A lysine on a helical face of the Cbastvirus D-alanyl-D-alanine carboxypeptidase marked the site studied here, its positive charge set among acidic and aliphatic neighbors. The binder was a nanobody, numbered sequentially rather than by an antibody scheme.

Target sequence: MTKFKLSKTSLNNIKDVRSDIIELVKRSLEKSEHDFGIPTDGGKRTAQQQNNLFHKRPKVTQLDGFKKKSYHQSGKAVDIFIYDEHGACWNCISKYKDVAKIMKAEFLLMKEEGKFKGENLEWGGDWTRFKDYPHFQIK

Starting nanobody: QVQLQESGGGLVQAGGSLRLSCAVSGILVSKYDMYWYRQAPGKQRELVAIILSQGVEVYADSAKGRFTISRDNTKNTVYLQMDNLKPEDTAVYYCNAQDDSNEYWGQGTQVTVSS

Predicted structure:
């Protein structure tokens, strides 16, 4: 019942993320009806990488990497992007929602296994003011 | 008023089968993520199986290969087919429904598996 697996590029992009988060992503992809990958800068970031994103226009983050740090900087966050029949799809909101439901379900199972003790999964699509559908983090 | 009513529990010998039902009113099972949990005496409640609103099924290790979650949208009912039952499956089984904002629980149905 194997469907999708992370590409070589995606494996490289996620390699320095916390290992239980990497496992969560792998389990979720195997159950997903939608293929997804890990973009460049979608895994662990340095403070400078975060600052470079902070200065992008149009704005893609509120966190400058030094005064306001991203969960990506501690390896506690990951971004995904959806593949569809036309390639990378960054605005496939319904597919991001489908993947998020699977991610939340696999997180609950991993908590039953003793992982993520005392922690919660947060999906950027649940945020009220500045939604970030690709983004998942552990807090 | 939302109601989740479990049924189909009972006493069964090890190796036997039961089918639990969760009849739902007040919400559509097709729009909710539907869960089965169980709680044995002296233990914490544990997740057994999930059927997500999009139809994806996810199982705890204890249930894989033996239990099957399903739903019938026309009857607004969720099922848990439990095969090859073991004494350690003895518990109260609870149906649960969740969306982004709401969570609902049934009152539970007792399953007792004798050796």
């Amino acid at each position: 019942m194997t469907k999708f697996k992370l590409s070589k590029t995606s494996l490289n992009n996620i390699k320095d993320v916390r290992s239980d988060i990497i496992e969560l992503v792998k389990r979720s992809l195997e159950k997903s009806e939608h293929d997804f990958g890990i973009p460049t800068d979608g895994g662990k970031r340095t403070a400078q990488q975060q600052n470079n994103l902070f200065h992008k226009r149009p704005k893609v983050t509120q966190l400058d990497g030094f005064k306001k740090k991203s969960y990506h900087q501690s390896g506690k966050a990951v971004d995904i992007f959806i593949y569809d029949e036309h390639g990378a799809c960054w605005n496939c909101i319904s597919k991001y929602k489908d993947v998020a439901k699977i991610m939340k379900a696999e997180f609950l199972l991993m908590k039953e296994e003793g992982k993520f003790k005392g922690e919660n999964l947060e999906w950027g699509g649940d945020w009220t003011r500045f939604k970030d559908y690709p983004h998942f983090q552990i807090k | 008023q939302v109601q989740l009513q479990e049924s189909g529990g009972g006493l069964v010998q090890a190796g036997g089968s039961l089918r639990l039902s969760c009849a739902v009113s007040g919400i559509l099972v097709s729009k909710y993520d539907m869960y089965w949990y169980r709680q044995a005496p002296g233990k914490q409640r544990e997740l057994v199986a999930i059927i997500l609103s999009q139809g994806v099924e996810v199982y705890a290790d204890s249930a894989k290969g033996r239990f099957t979650i399903s739903r019938d949208n026309t009857k607004n009912t969720v099922y848990l087919q439990m095969d090859n039952l073991k004494p350690e499956d003895t518990a109260v089984y609870y149906c649960n429904a969740q969306d982004d904002s709401n969570e609902y629980w049934g009152q539970g149905t007792q399953v007792t598996v004798s050796s």

All structures and effects on binding came from computation, not experiment. Each step made one change to the parent, the best design up to that point.

## Step 1: L52V

Leu52, in the binder's CDR2, rested against target Lys101 and Ile102. Once L52V was introduced, the nanobody became a far weaker binder in the prediction, and the parent was kept. No reliable pose emerged. Valine is shorter and branches nearer the backbone, so it probably could not reach the same surface.

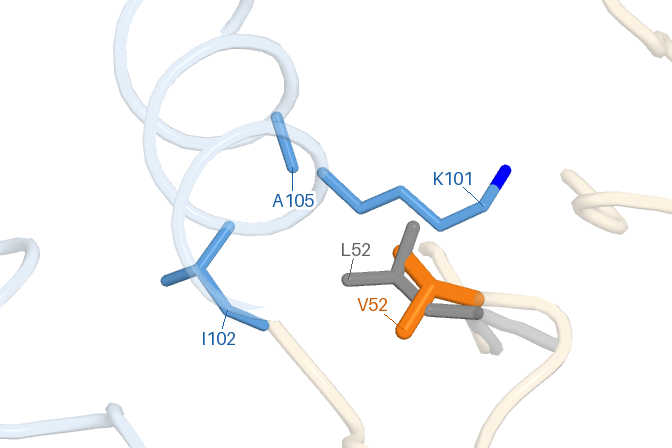
L52V beside target Lys101, Ile102 and Ala105, with the old side chain gray, the new one orange and target residues blue. Throughout, dashed lines are the polar contacts of just the one model drawn; a bond that most other predictions lack is treated as absent in the text.

## Step 2: V56R

Val56, also in CDR2, made a nonpolar contact with target Ile102. Incorporating V56R sharply reduced predicted affinity, and the change was dropped. The variant could not be placed with confidence; a long, charged arginine was presumably a poor substitute for a compact hydrophobic group.

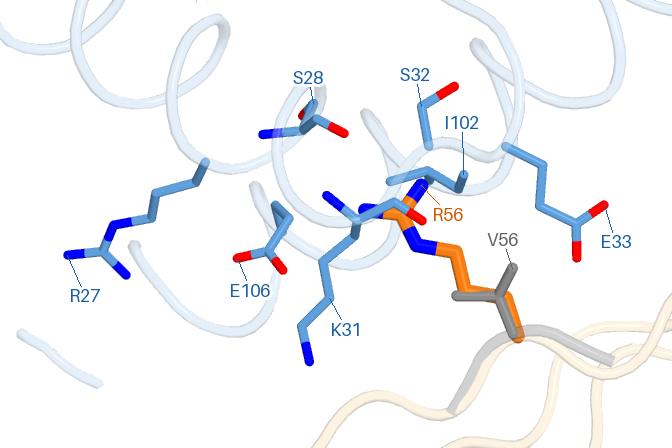
V56R laid onto the parent's pose, near target Lys31, Glu33, Ile102 and Glu106.

## Step 3: Q54K

Gln54 of CDR2 lay against target Asp98 and hydrogen-bonded to its backbone. Compared with the parent, the Q54K variant was predicted to bind far more weakly and was discarded. Its binding mode was uncertain. Although lysine might seem suited to an acidic neighbor, it may have been unable to reproduce the amide's backbone bond.

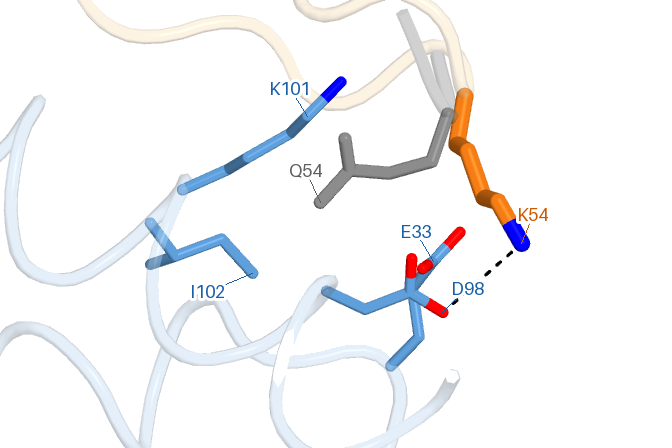
Q54K with target Glu33, Asp98, Lys101 and Ile102.

## Step 4: Y35D

Tyr35, assigned to CDR1, only grazed target Leu108. With Y35D in place, the modelled binder became much weaker, so tyrosine stayed. No dependable complex was found. So faint a contact hardly explained the loss, though a carboxylate beside leucine, or the removal of a ring supporting nearby binder residues, could have been costly.

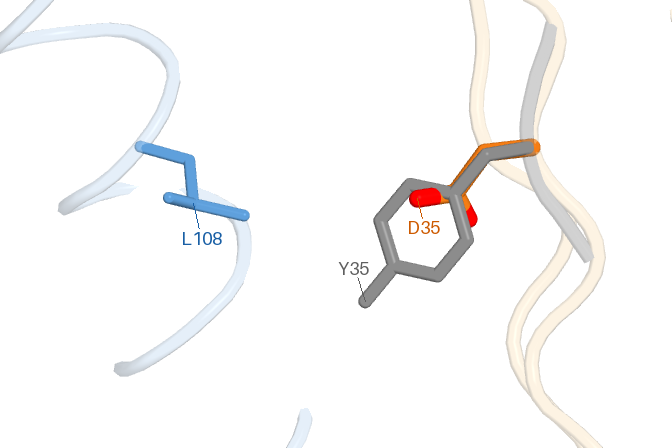
Y35D superimposed on the parent's pose, beside target Leu108.

## Step 5: Y32L

Tyr32 of CDR1 had no persistent contact with the target. Incorporating Y32L boosted predicted affinity, and this variant became the parent. Leucine made no lasting contact either, so the contacts did not explain the gain. An indirect effect on the loop carrying the binder's Asp33 was one possibility.

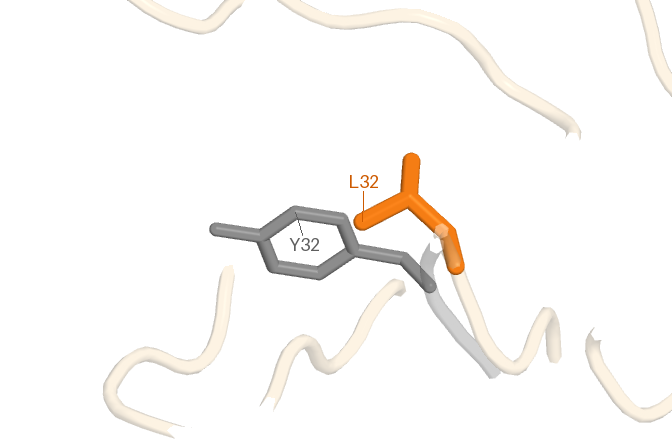
Y32L, with no target residue close enough to be drawn.

## Step 6: D33G

The binder's Asp33, in CDR1, lay against target Lys101 and formed a salt bridge with it. The D33G variant was expected to bind far more weakly than the parent and was not retained. It yielded no trustworthy pose. Glycine removed the lysine's charge partner and may also have loosened the loop.

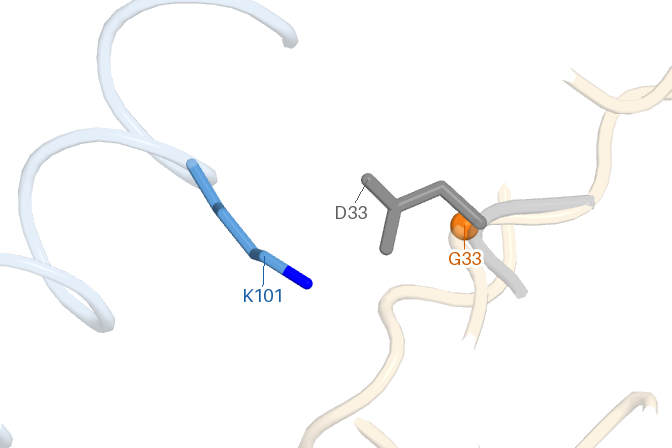
D33G laid onto the parent's pose, with target Lys101.

## Step 7: Q54T

In the Y32L parent, Gln54 still hydrogen-bonded to the backbone of target Asp98. Once it was changed by Q54T, predicted binding became much weaker, and glutamine was kept. Threonine merely brushed target Glu33 and Asp98. The binder's Ser53 lost its hydrogen bond to Lys101, while Val56 left Ile102 for Glu33. The shorter side chain apparently failed to hold CDR2 in position.

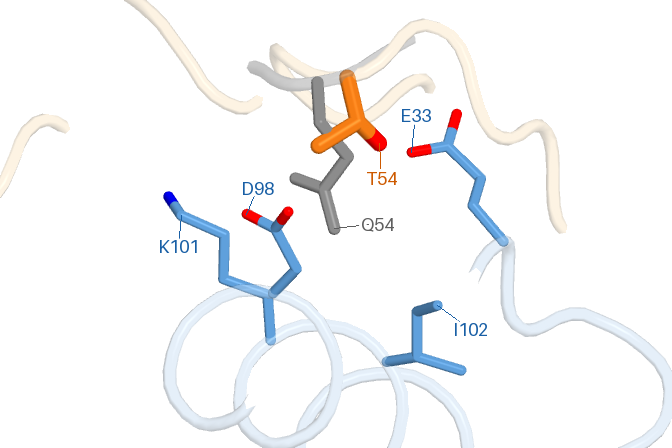
Q54T among target Glu33, Asp98, Lys101 and Ile102.

## Step 8: V56I

V56I added a carbon to the binder's valine lying against target Ile102. The change reduced computed affinity and was set aside. Isoleucine still met Ile102, so the contacts offered no clear cause. Together with the arginine result, this suggested little room for anything larger than valine.

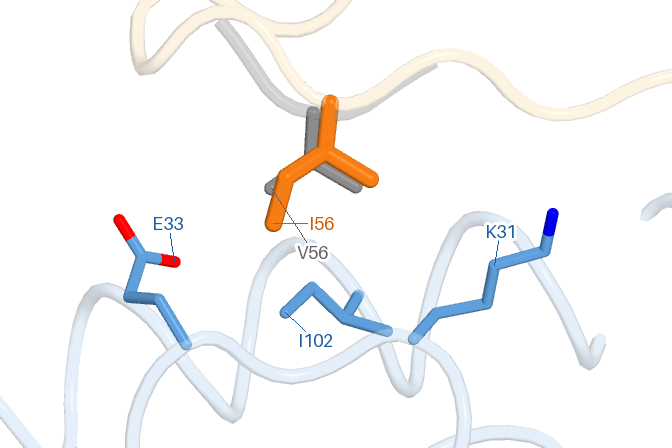
V56I near target Lys31, Glu33 and Ile102.

## Step 9: Y59F

Tyr59 of CDR2 made only glancing contact with target Leu109. The Y59F variant and the parent were predicted to bind about equally, and the parent stood. Phenylalanine touched Leu109 just as lightly, suggesting that the hydroxyl contributed little.

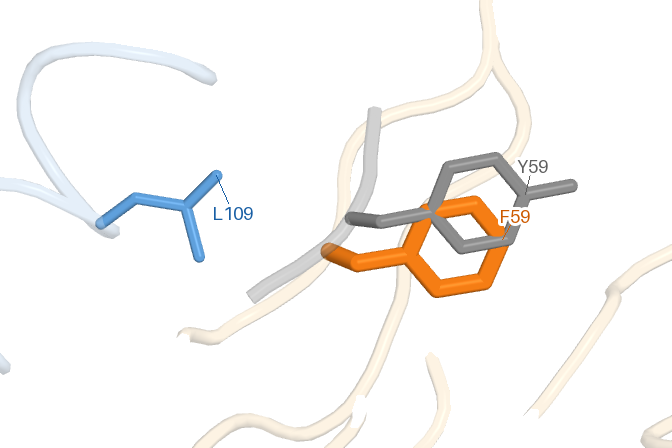
Y59F beside target Leu109.

## Step 10: V58L

Val58 of CDR2 sat against target Leu109. Once V58L was introduced, the nanobody became a far tighter binder in the model, and the change was carried forward with Y32L. Leucine kept Leu109 and also reached target Ala105 and Glu106. Nearby, the binder's Leu47 gained contact with Leu108, and Ile50 with Leu109. The longer side chain probably filled a gap and seated the surrounding hydrophobic cluster more closely on the helix.

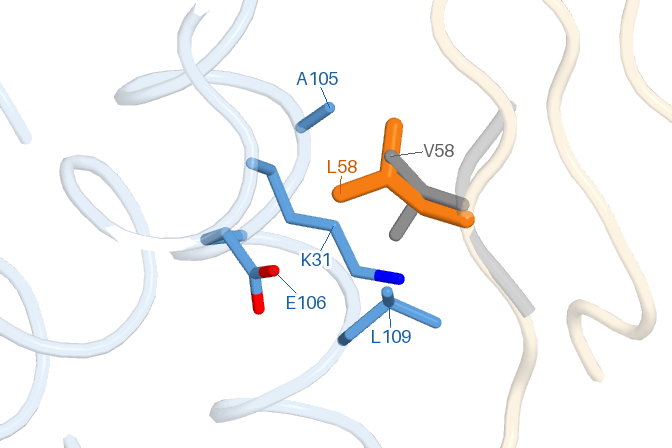
V58L with target Lys31, Ala105, Glu106 and Leu109.

## Step 11: L52N

In the new parent, the binder's Leu52 covered target Ala105 as well as Lys101 and Ile102. Incorporating L52N greatly reduced predicted affinity, and leucine remained. No convincing pose was obtained. Asparagine resembles leucine in outline, but its polar amide was probably ill suited to burial against these hydrocarbon surfaces.

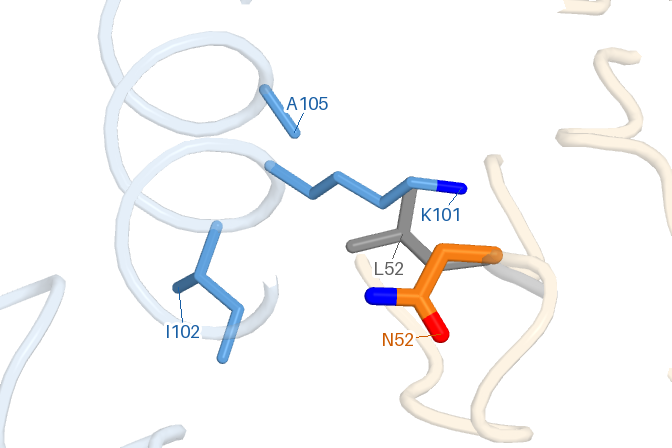
L52N overlaid on the parent's pose, near target Lys101, Ile102 and Ala105.

## Step 12: Q54N

Q54N shortened the binder's link to the backbone of target Asp98 by one methylene while preserving the amide. Against the parent, the variant was computed to bind far more weakly and was abandoned. Asparagine hydrogen-bonded to target Glu33 instead, and the binder's Asp33 lost its packing against Lys101. With lysine and threonine also disfavored, the position seemed to need both glutamine's amide and its reach.

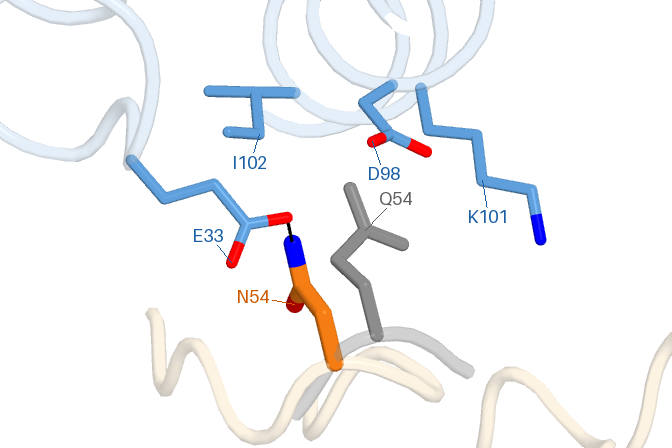
Q54N alongside target Glu33, Asp98, Lys101 and Ile102.

## Step 13: L52F

L52F put an aromatic ring where the binder's leucine met target Lys101, Ile102 and Ala105. The result was a much weaker predicted binder, leaving the parent unchanged. Phenylalanine kept Lys101 and Ile102 but not Ala105. Elsewhere, the binder's Leu47 lost its packing on Glu112, Ile50 left Leu109, and Ser53 lost its bond to Lys101. New contacts of Gln54 with target Glu33 and Leu58 with target Lys31 did not compensate. The ring seemed to displace the binder from a spot that called for leucine's size, shape and hydrophobicity together.

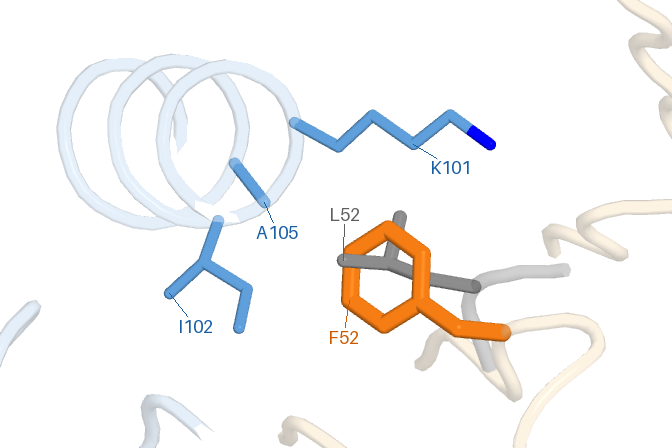
L52F against target Lys101, Ile102 and Ala105.

## Step 14: I50F

Ile50 of CDR2 nestled against target Ala105 and Leu109. Incorporating I50F lowered expected affinity substantially, and the change was not adopted. Phenylalanine retained both partners and added Leu108, so lost contacts were not the explanation. The rigid ring may have crowded an already well-filled region.

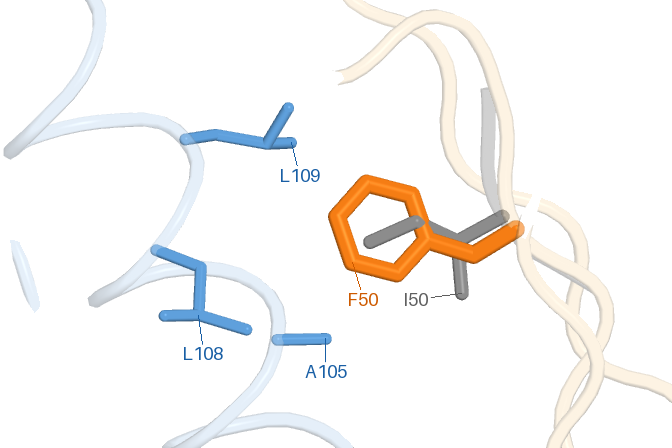
I50F with target Ala105, Leu108 and Leu109.

## Step 15: Y35H

Y35H placed a smaller ring at the binder position that skimmed target Leu108. Predicted binding was about the same for variant and parent, and the parent was retained. Histidine also only skimmed Leu108, although Ile50 lost contact with Leu109. Set beside the aspartate result, this suggested that a ring, or the absence of negative charge, mattered more than tyrosine itself.

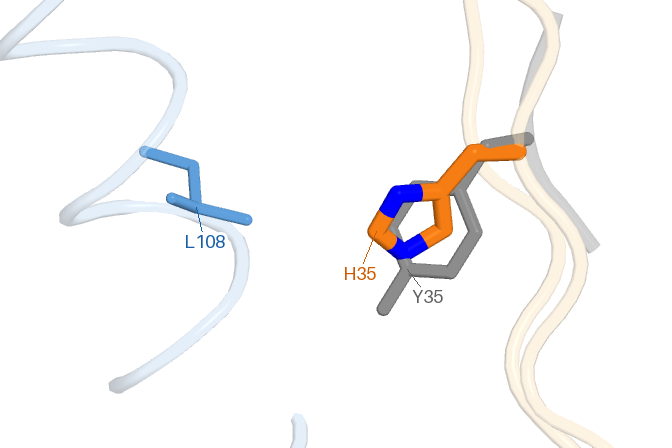
Y35H beside target Leu108.

## The resulting design and the site's preferences

The best design was Y32L+V58L, which had a confidently modelled interface and was predicted to bind far more tightly than the starting nanobody.

Final sequence: QVQLQESGGGLVQAGGSLRLSCAVSGILVSKLDMYWYRQAPGKQRELVAIILSQGVELYADSAKGRFTISRDNTKNTVYLQMDNLKPEDTAVYYCNAQDDSNEYWGQGTQVTVSS

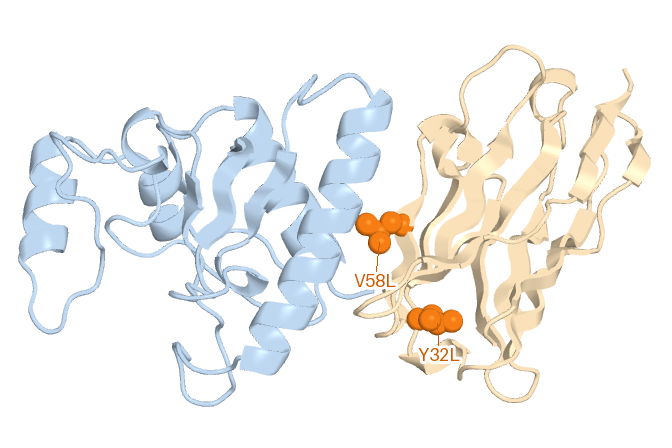
The whole final complex, with the target pale blue, the binder pale orange and the side chains at Y32L and V58L as orange spheres.

The predictions favored closely fitted aliphatic side chains along the target helix: Val56 on Ile102, Leu52 across Lys101, Ile102 and Ala105, Ile50 on Ala105 and Leu109, and Leu58 across Ala105, Glu106 and Leu109. Framework Leu47 extended this surface to Leu108 and Glu112. Around it, the modelled binder relied on polar partners, with Asp33 and Ser53 engaging Lys101 and Gln54 reaching the Asp98 backbone. Leucine was preferred to tyrosine at binder position 32, without a direct contact to account for it, while His35 and Phe59 were tolerated.

The predictions argued against aromatic bulk at binder positions 50 and 52, a shorter or polar residue at 52, enlargement at 56, loss of the aspartate at 33, an aspartate at 35 and every tested replacement of Gln54. The binder's Glu46 and Asp61 remained near the like charges of target Glu112 and Glu113, and whether relieving those pairings would help was untested.